Mutational variants of a minibinder against a Bacillota MPN domain-containing protein

Target, an MPN domain-containing protein from Bacillota: MSLLSTAALLEEQILDSPQAVVELMAKELSQYDREVFCILNMKNNGQVINMNLVSVGTINASLVIPREVFKSSILANASAIIGLHNHPSGNVKPSKEDMIVTRKLQKCGQLLGIELLDHIIVGGTNGKMLSFREEKMLNMTGRMDWER

Starting design, an 82-residue minibinder: SKEEAIRILERILKMAPDNPEYVKALKDLKEAVENSDGGNIKVLKNLRELLYLARKYENDPKYAGVREEIKKVIVKILDIFL

Predicted structure:
């Protein structure tokens, strides 16, 4: 199964369970020899609407542009997003750039009311994953002070 | 452009006469865009409200045309202010 095949299943509404989509995405992302960053656009009820391929190559805060990410989310009428990317090395520890990207998406999501529910790092073929939410790496105070 | 966003908002206001929530949110957003010299905070706060309403009425076919136009103006506002 490829990312294109997964995108087609989402567009046809054949596959919309967040657990099933994340599992399939993790399997597919683990096959790439470069970092690939994707966004899942989500309904309020937790169902997956579609997938947005944001970037290919080493994750860099300047390459993940919140305006472009959230345009996709708004056009999909999403109320939330999940971020996913792989580390070809198999080491799922977040880099500094992964932390910066996550914070940017959190802040912008809070401003727009489109919450970043999780960011998942997929290892290579070793089957390892890291969830920012499960590891308590999302900003749990949650609030960005946009009004200042 | 800012002027194009304003023209779209005016068109949407003519399309959505029967929903006070939409009318208020659209007028507030239009005013925020018109008065946005030097800052974008008020624009983005009103954009968030309009997005909330679009999701609230997502399945109401009465507002399907309004929702499509709202998505267009929101994307244009993001290009200008975000």
């Amino acid at each position: 199964m490829s990312l294109l095949s997964t995108a087609a299943l989402l567009e046809e509404q054949i596959l919309d369970s967040p657990q099933a989509v994340v599992e399939l995405m993790a399997k597919e992302l683990s096959q790439y020899d470069r970092e690939v960053f994707c966004i899942l656009n989500m309904k309020n009820n937790g169902q997956v609407i579609n997938m947005n391929l944001v970037s290919v190559g080493t994750i860099n805060a300047s390459l993940v542009i919140p305006r472009e990410v959230f345009k996709s989310s708004i056009l999909a009428n999403a109320s939330a997003i999940i971020g996913l990317h792989n580390h070809p090395s198999g080491n799922v520890k977040p880099s500094k750039e992964d932390m910066i990207v996550t914070r940017k998406l959190q802040k912008c999501g809070q401003l727009l009311g489109i919450e970043l529910l999780d960011h998942i790092i997929v290892g290579g073929t070793n089957g390892k994953m890291l969830s920012f939410r499960e590891e308590k790496m999302l900003n749990m105070t949650g609030r960005m002070d946009w009004e200042r | 452009s800012k002027e194009e966003a304003i023209r779209i908002l005016e068109r949407i206001l003519k399309m959505a006469p029967d929903n006070p929530e939409y009318v208020k949110a659209l007028k507030d957003l239009k005013e925020a865009v018109e008065n946005s010299d030097g800052g974008n905070i008020k624009v983005l706060k009103n954009l968030r409200e309009l997005l909330y309403l679009a999701r609230k009425y997502e399945n109401d076919p009465k507002y399907a045309g309004v929702r499509e136009e709202i998505k267009k103006v929101i994307v244009k506002i993001l290009d200008i202010f975000l």

The site comprises a helical stretch of the target from P66 to L75, the adjoining N77, A78 and S79, and a second helix and loop spanning C108 to I114. It offers hydrophobic side chains, notably target I74, L75 and L112, alongside backbone groups available for hydrogen bonding. The binder meets it with helices 3 and 4 and nearby loop residues, and initially also reaches target W146 and E147.

All structures and outcomes described here are computed predictions, and none has been measured. Each variant is made from and compared with the working design, the best one so far. Residues belong to the binder unless marked as the target's.

(1) A54M is predicted to raise affinity greatly. In helix 3, A54 only grazes target N77, whereas M54 hydrogen-bonds to it through the binder backbone. D79 gains a salt bridge with target R67, while E58 and V75 lose their packing on target N77 and L75, respectively. Because the new bonds do not use the methionine side chain, the benefit may come from how the helices sit. A54M is carried forward.

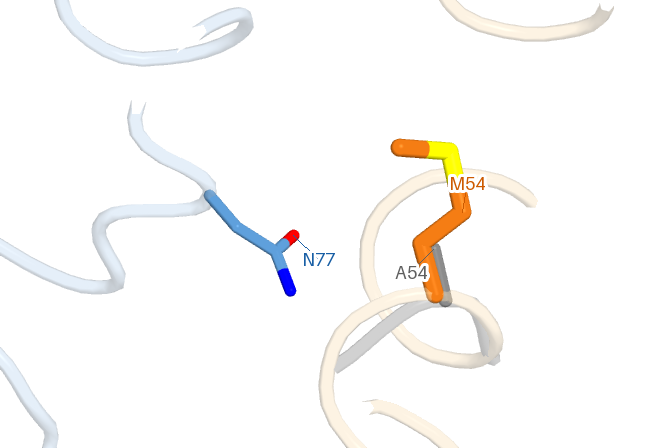
A54M beside target N77, with the old side chain gray, the new one orange and the target residue blue. These views use one predicted model apiece and draw its polar contacts as dashes; only those that persist from model to model count as bonds in the text.

(2) Following R55Q/L78Q, the target is expected to be bound far worse than by the working design. R55 in helix 3 hydrogen-bonds to the backbone of target A78 and G113, and L78 in helix 4 rests against target K71 and I74. The variant cannot be placed reliably on the target. Glutamine lacks both arginine's reach and leucine's hydrophobicity, so either mutation could be responsible.

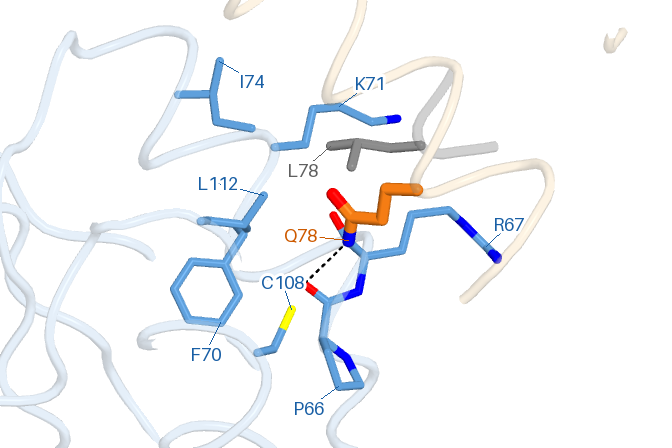
L78Q with nearby target residues, including F70, K71, I74 and L112.

(3) Adding R48L should make predicted binding much weaker. R48 in helix 3 lies against target L112 and G113 and hydrogen-bonds to the backbone of target Q110. With leucine, no dependable bound arrangement emerges. Arginine suits the exposed carbonyls at a helix end, to which a leucine side chain cannot donate a hydrogen bond.

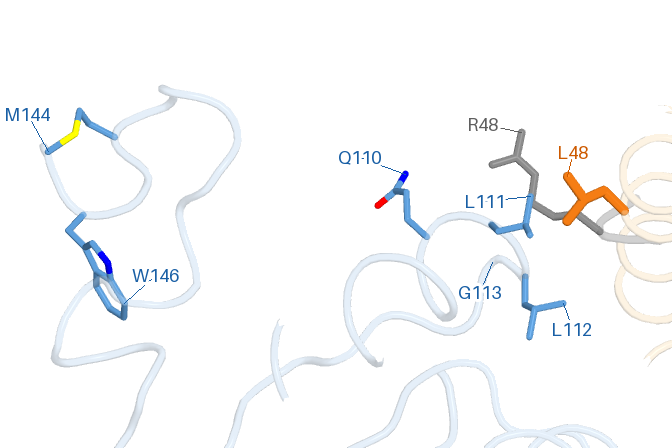
R48L with target Q110 to G113, M144 and W146.

(4) For the E58M variant, modelled binding is weaker than that of the working design. Both residues at this loop position only brush target N77, and L78 gains packing on target L112. These contacts do not explain the decline, although the lost negative charge may matter.

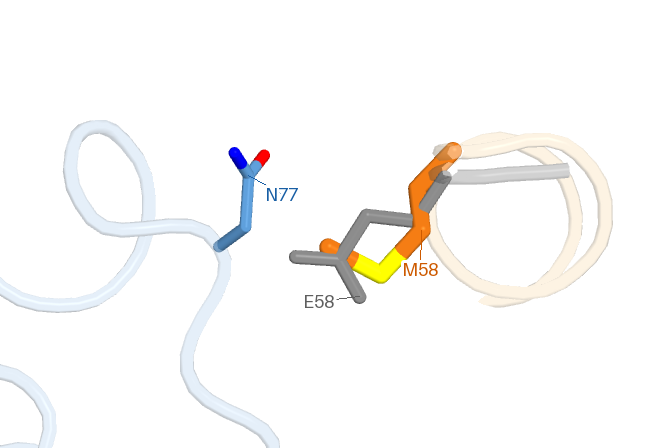
E58M beside target N77.

(5) The mutations are R48V/R55Q, and the prediction is greatly weakened binding. Both arginines that hydrogen-bond to the target backbone are replaced by shorter, neutral residues, and the binder's placement becomes uncertain. The result fits an anchoring role for these helix 3 positions without separating their contributions.

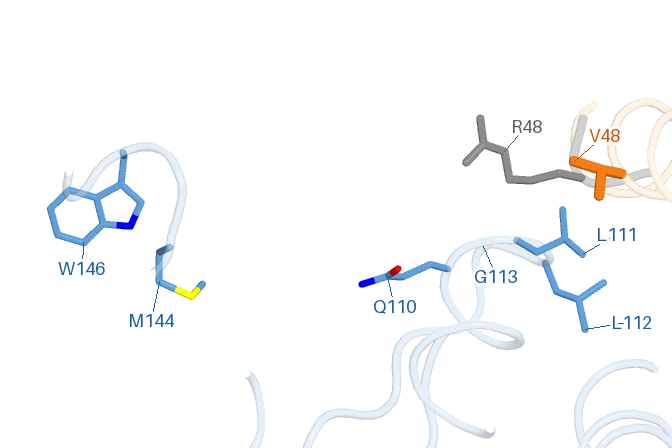
R48V with target Q110 to G113, M144 and W146.

(6) L51R sharply lowers predicted affinity. L51 in helix 3 sits against target I74 and L112. Arginine keeps the first contact, trades the second for target I114 and hydrogen-bonds to the backbone of target A78. Although V75 regains target L75, R55 loses its bond to target A78 and its packing on target S79, and binder K71 loses its bond to target L75. A long, charged side chain in this hydrophobic spot probably displaces its neighbours.

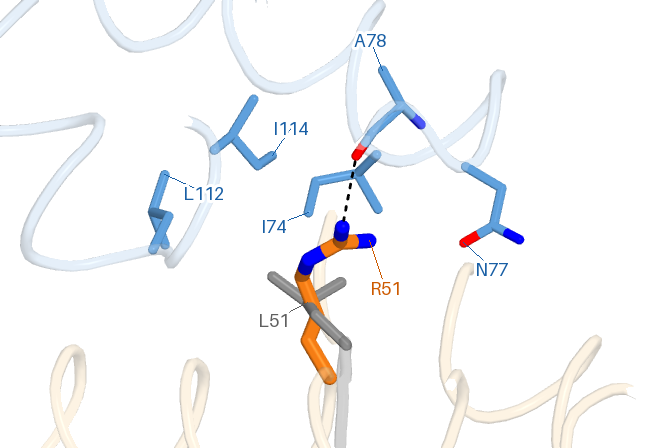
L51R among target I74, N77, A78, L112 and I114.

(7) After I41V, the target is expected to be bound about as well as before. I41 in helix 3 scarcely reaches target W146, and the shorter valine makes no lasting contact, so there appears to be little to lose. The mutation is not retained.

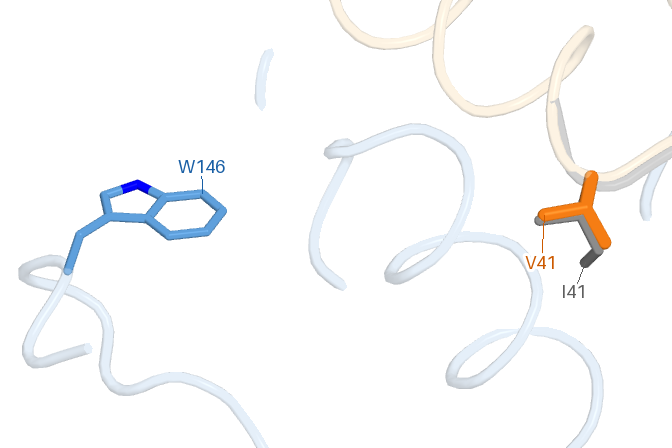
I41V near target W146.

(8) Introducing L78R is predicted to make binding much weaker. Leucine packs against target K71 and I74, whereas the arginine variant has no well-defined position on the target. A positive charge is probably unwelcome on a hydrophobic patch bordered by target R67 and K71.

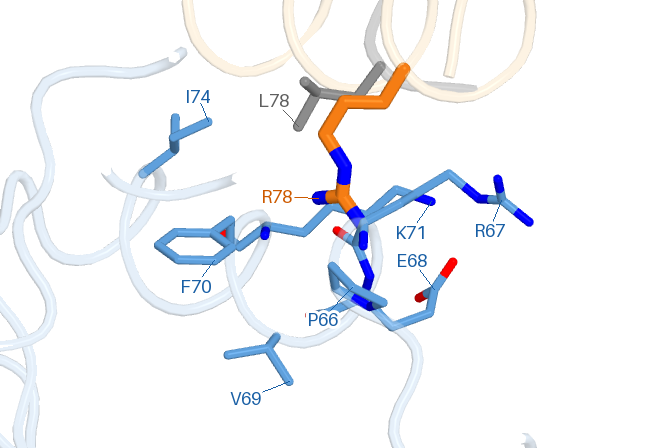
L78R, laid onto the earlier design's pose, with target P66 to K71 and I74.

(9) In the E58K variant, computed binding is far weaker than that of the working design. Lysine, like glutamate, makes only marginal contact with target N77, so the contacts offer no explanation. Taken with E58M, the result suggests a charge preference: removing the negative charge costs something, and reversing it costs more.

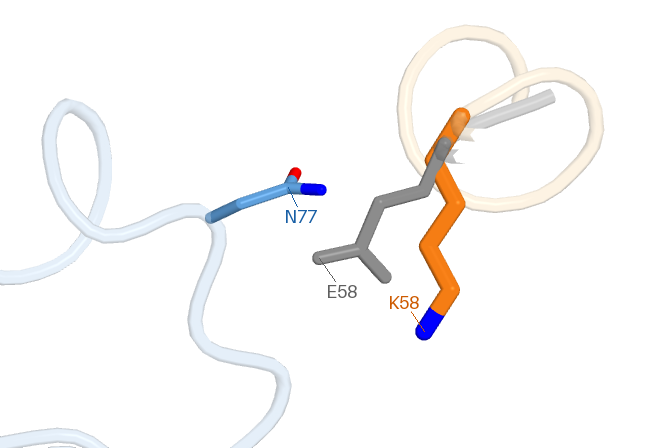
E58K beside target N77.

(10) For M54N/E58D, the prediction is improved binding. N54 keeps the backbone hydrogen bond to target N77, and D58 forms a hydrogen bond to that residue, which E58 hardly reached. Binder K71 now also leans on target N77 and V75 on target L75, while L82 leaves target C108. Short polar residues plausibly suit the surroundings of an asparagine, but this variant alone cannot assign the gain. Both mutations join the working design.

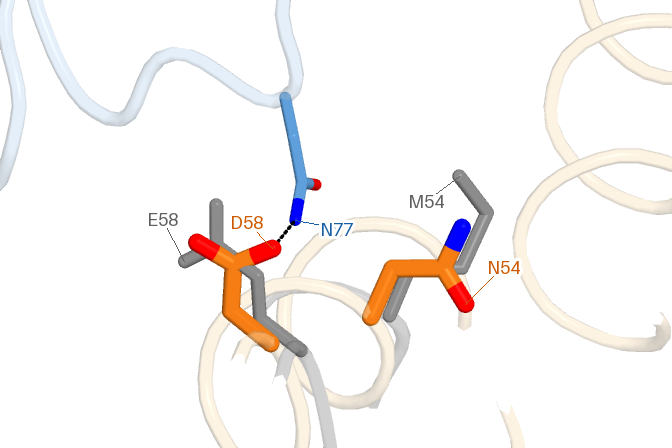
M54N/E58D around target N77.

(11) R55H/K71V is predicted to lower affinity greatly. H55 hydrogen-bonds to target N77 and A78 but gives up arginine's contacts with target S79 and G113. In helix 4, V71 still touches target L75 but loses lysine's hydrogen bond to that backbone and its packing on target N77. L78 also shifts from target I74 to target L112. The reach of the long side chains seems important, though either mutation may dominate.

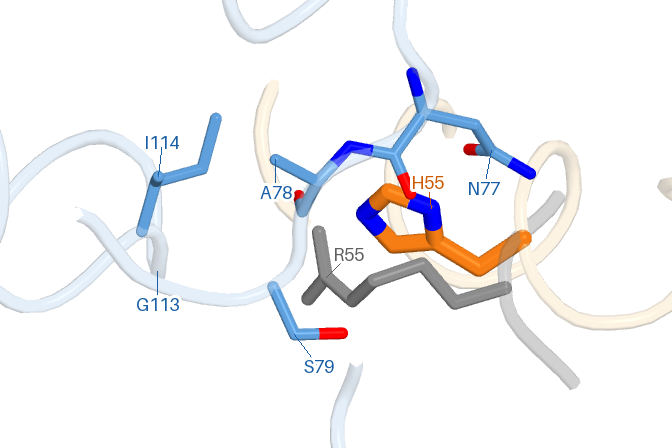
R55H with target N77, A78, S79, G113 and I114.

(12) Following D58E, the target is expected to be bound about as well as by the working design. Either acid hydrogen-bonds to target N77, so length seems unimportant here. Since this variant restores E58 while keeping N54, it points to M54N as the main source of the gain in variant 10. D58 stays.

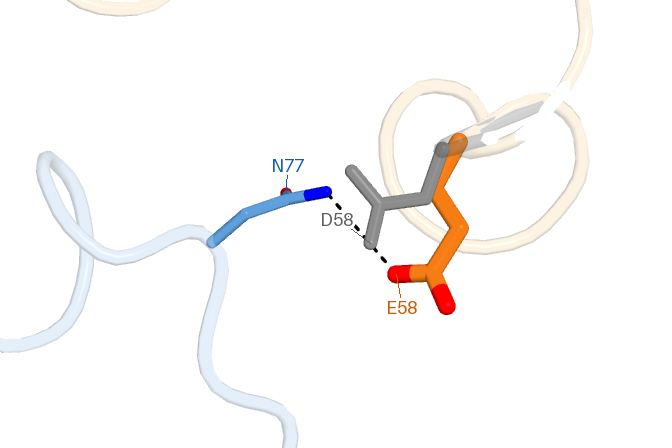
D58E beside target N77.

(13) Adding I41V to the current working design should leave predicted binding essentially the same. I41 now packs against target W146, and valine again has no stable contact. Even this fuller contact appears dispensable, and the working design is unchanged.

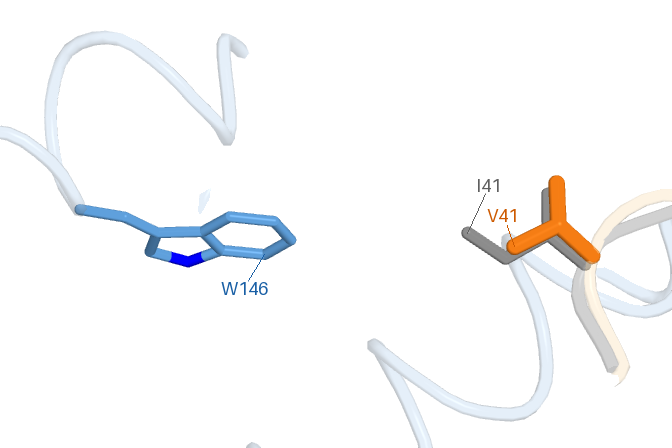
I41V near target W146.

(14) For the N54D/L82W variant, modelled binding is far weaker than that of the working design. At the C terminus, L82 touches only target R67, whereas tryptophan also covers target P66, F70, C108 and L112. However, D54 loses the backbone hydrogen bond to target N77, R55 and K71 lose theirs to target A78 and L75, and L78 leaves target I74. The wider packing apparently fails to offset these losses, which this pair alone cannot trace to one mutation.

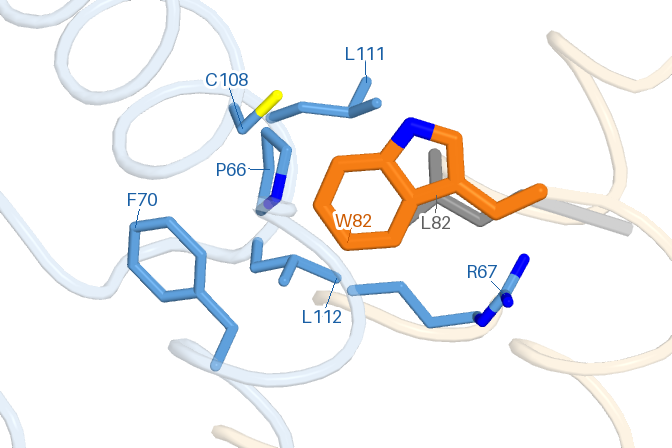
L82W with target P66, R67, F70, C108, L111 and L112.

(15) The mutation is R48H, and the prediction is greatly weakened binding. Histidine lies against target L111, L112 and G113, and L47 gains contact with target L112, but the hydrogen bond to the backbone of target Q110 disappears, as does L78's contact with target R67. As with R48L, packing seems a poor substitute for arginine's reach, charge and hydrogen bonding.

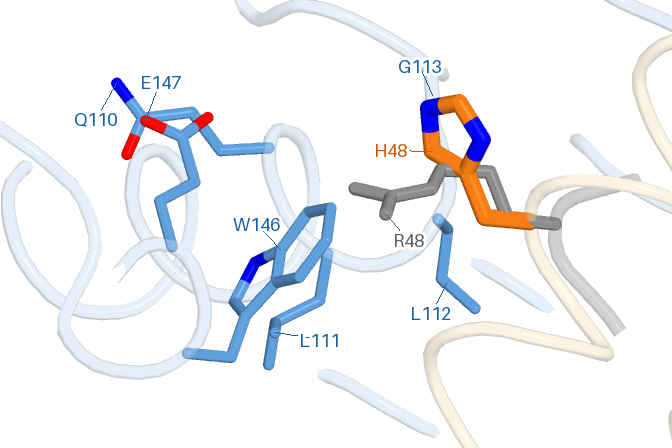
R48H with target Q110 to G113, W146 and E147.

(16) L82W alone leaves predicted affinity about unchanged. Tryptophan makes the same broad contacts as in variant 14 and adds a backbone hydrogen bond to target R67, while L78 again loses target I74. The gains and the loss may cancel, and L82 is kept. By comparison, N54D is the likely cause of the drop in variant 14.

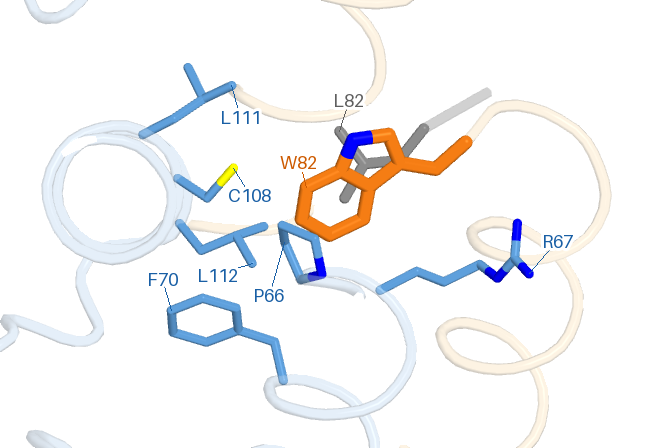
L82W with target P66, R67, F70, C108, L111 and L112.

(17) Following I74G, the target is expected to be bound better than by the working design. Binder I74 in helix 4 presses on target I74, which glycine scarcely touches. Binder K71 now packs there, and L78 gains target F70 and K71, although L78's contact and D79's salt bridge with target R67 are lost. Glycine usually destabilizes a helix, but removing bulk here may let neighbouring side chains settle more closely. I74G is carried forward.

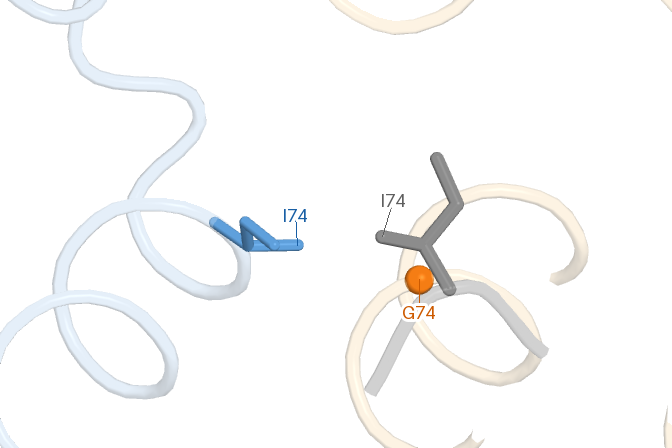
Binder I74G opposite target I74.

(18) Adding L44F should make little difference to predicted binding. In helix 3, L44 only skims target L111 and L112, while phenylalanine packs against both. As with L82W, extra hydrophobic contact brings no evident benefit, and the mutation is not retained.

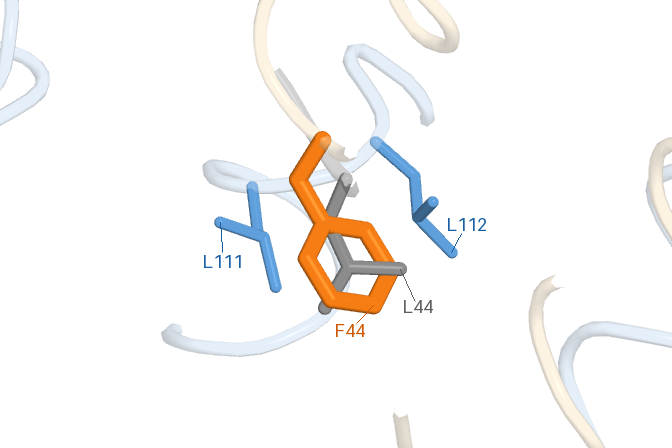
L44F beside target L111 and L112.

The best design overall is variant 17, which differs from the start by A54N/E58D/I74G and is predicted, with a confidently modelled interface, to bind far better. Its sequence is: SKEEAIRILERILKMAPDNPEYVKALKDLKEAVENSDGGNIKVLKNLRELLYLNRKYDNDPKYAGVREEIKKVGVKILDIFL

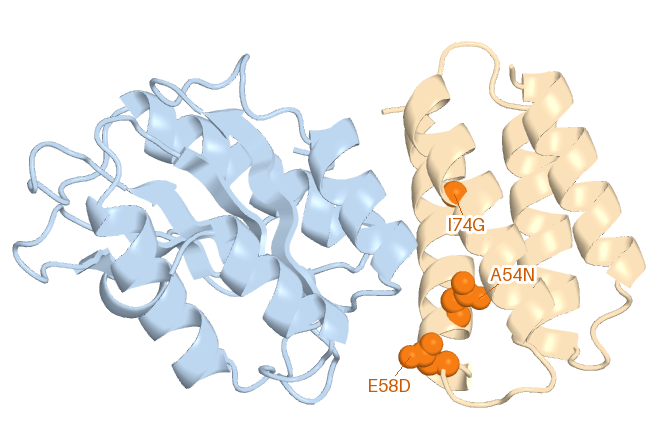
The final complex, with the target pale blue, the binder pale orange and the side chains that differ from the start as orange spheres.

The predictions favor a binder that combines hydrogen bonds to the target backbone with a compact hydrophobic centre. Arginine is preferred at position 48, where it reaches target Q110. It is probably also preferred at 55, where it bridges target A78 and G113, although R55 is only ever changed alongside another residue. Leucines at 51 and 78 cover the patch around target I74, and arginine is strongly disfavored at both. Binder K71, V75 and D79 contact the target helix bearing L75, but their individual contributions are untested.

Around target N77, the predictions favor asparagine at 54, ahead of methionine and then alanine, with aspartate probably to be avoided. Position 58 calls for either acid, in preference to methionine and especially lysine. Position 74 does better with glycine than isoleucine, whereas larger aromatic residues at 44 and 82 add contact without adding predicted affinity, and shortening residue 41 changes little.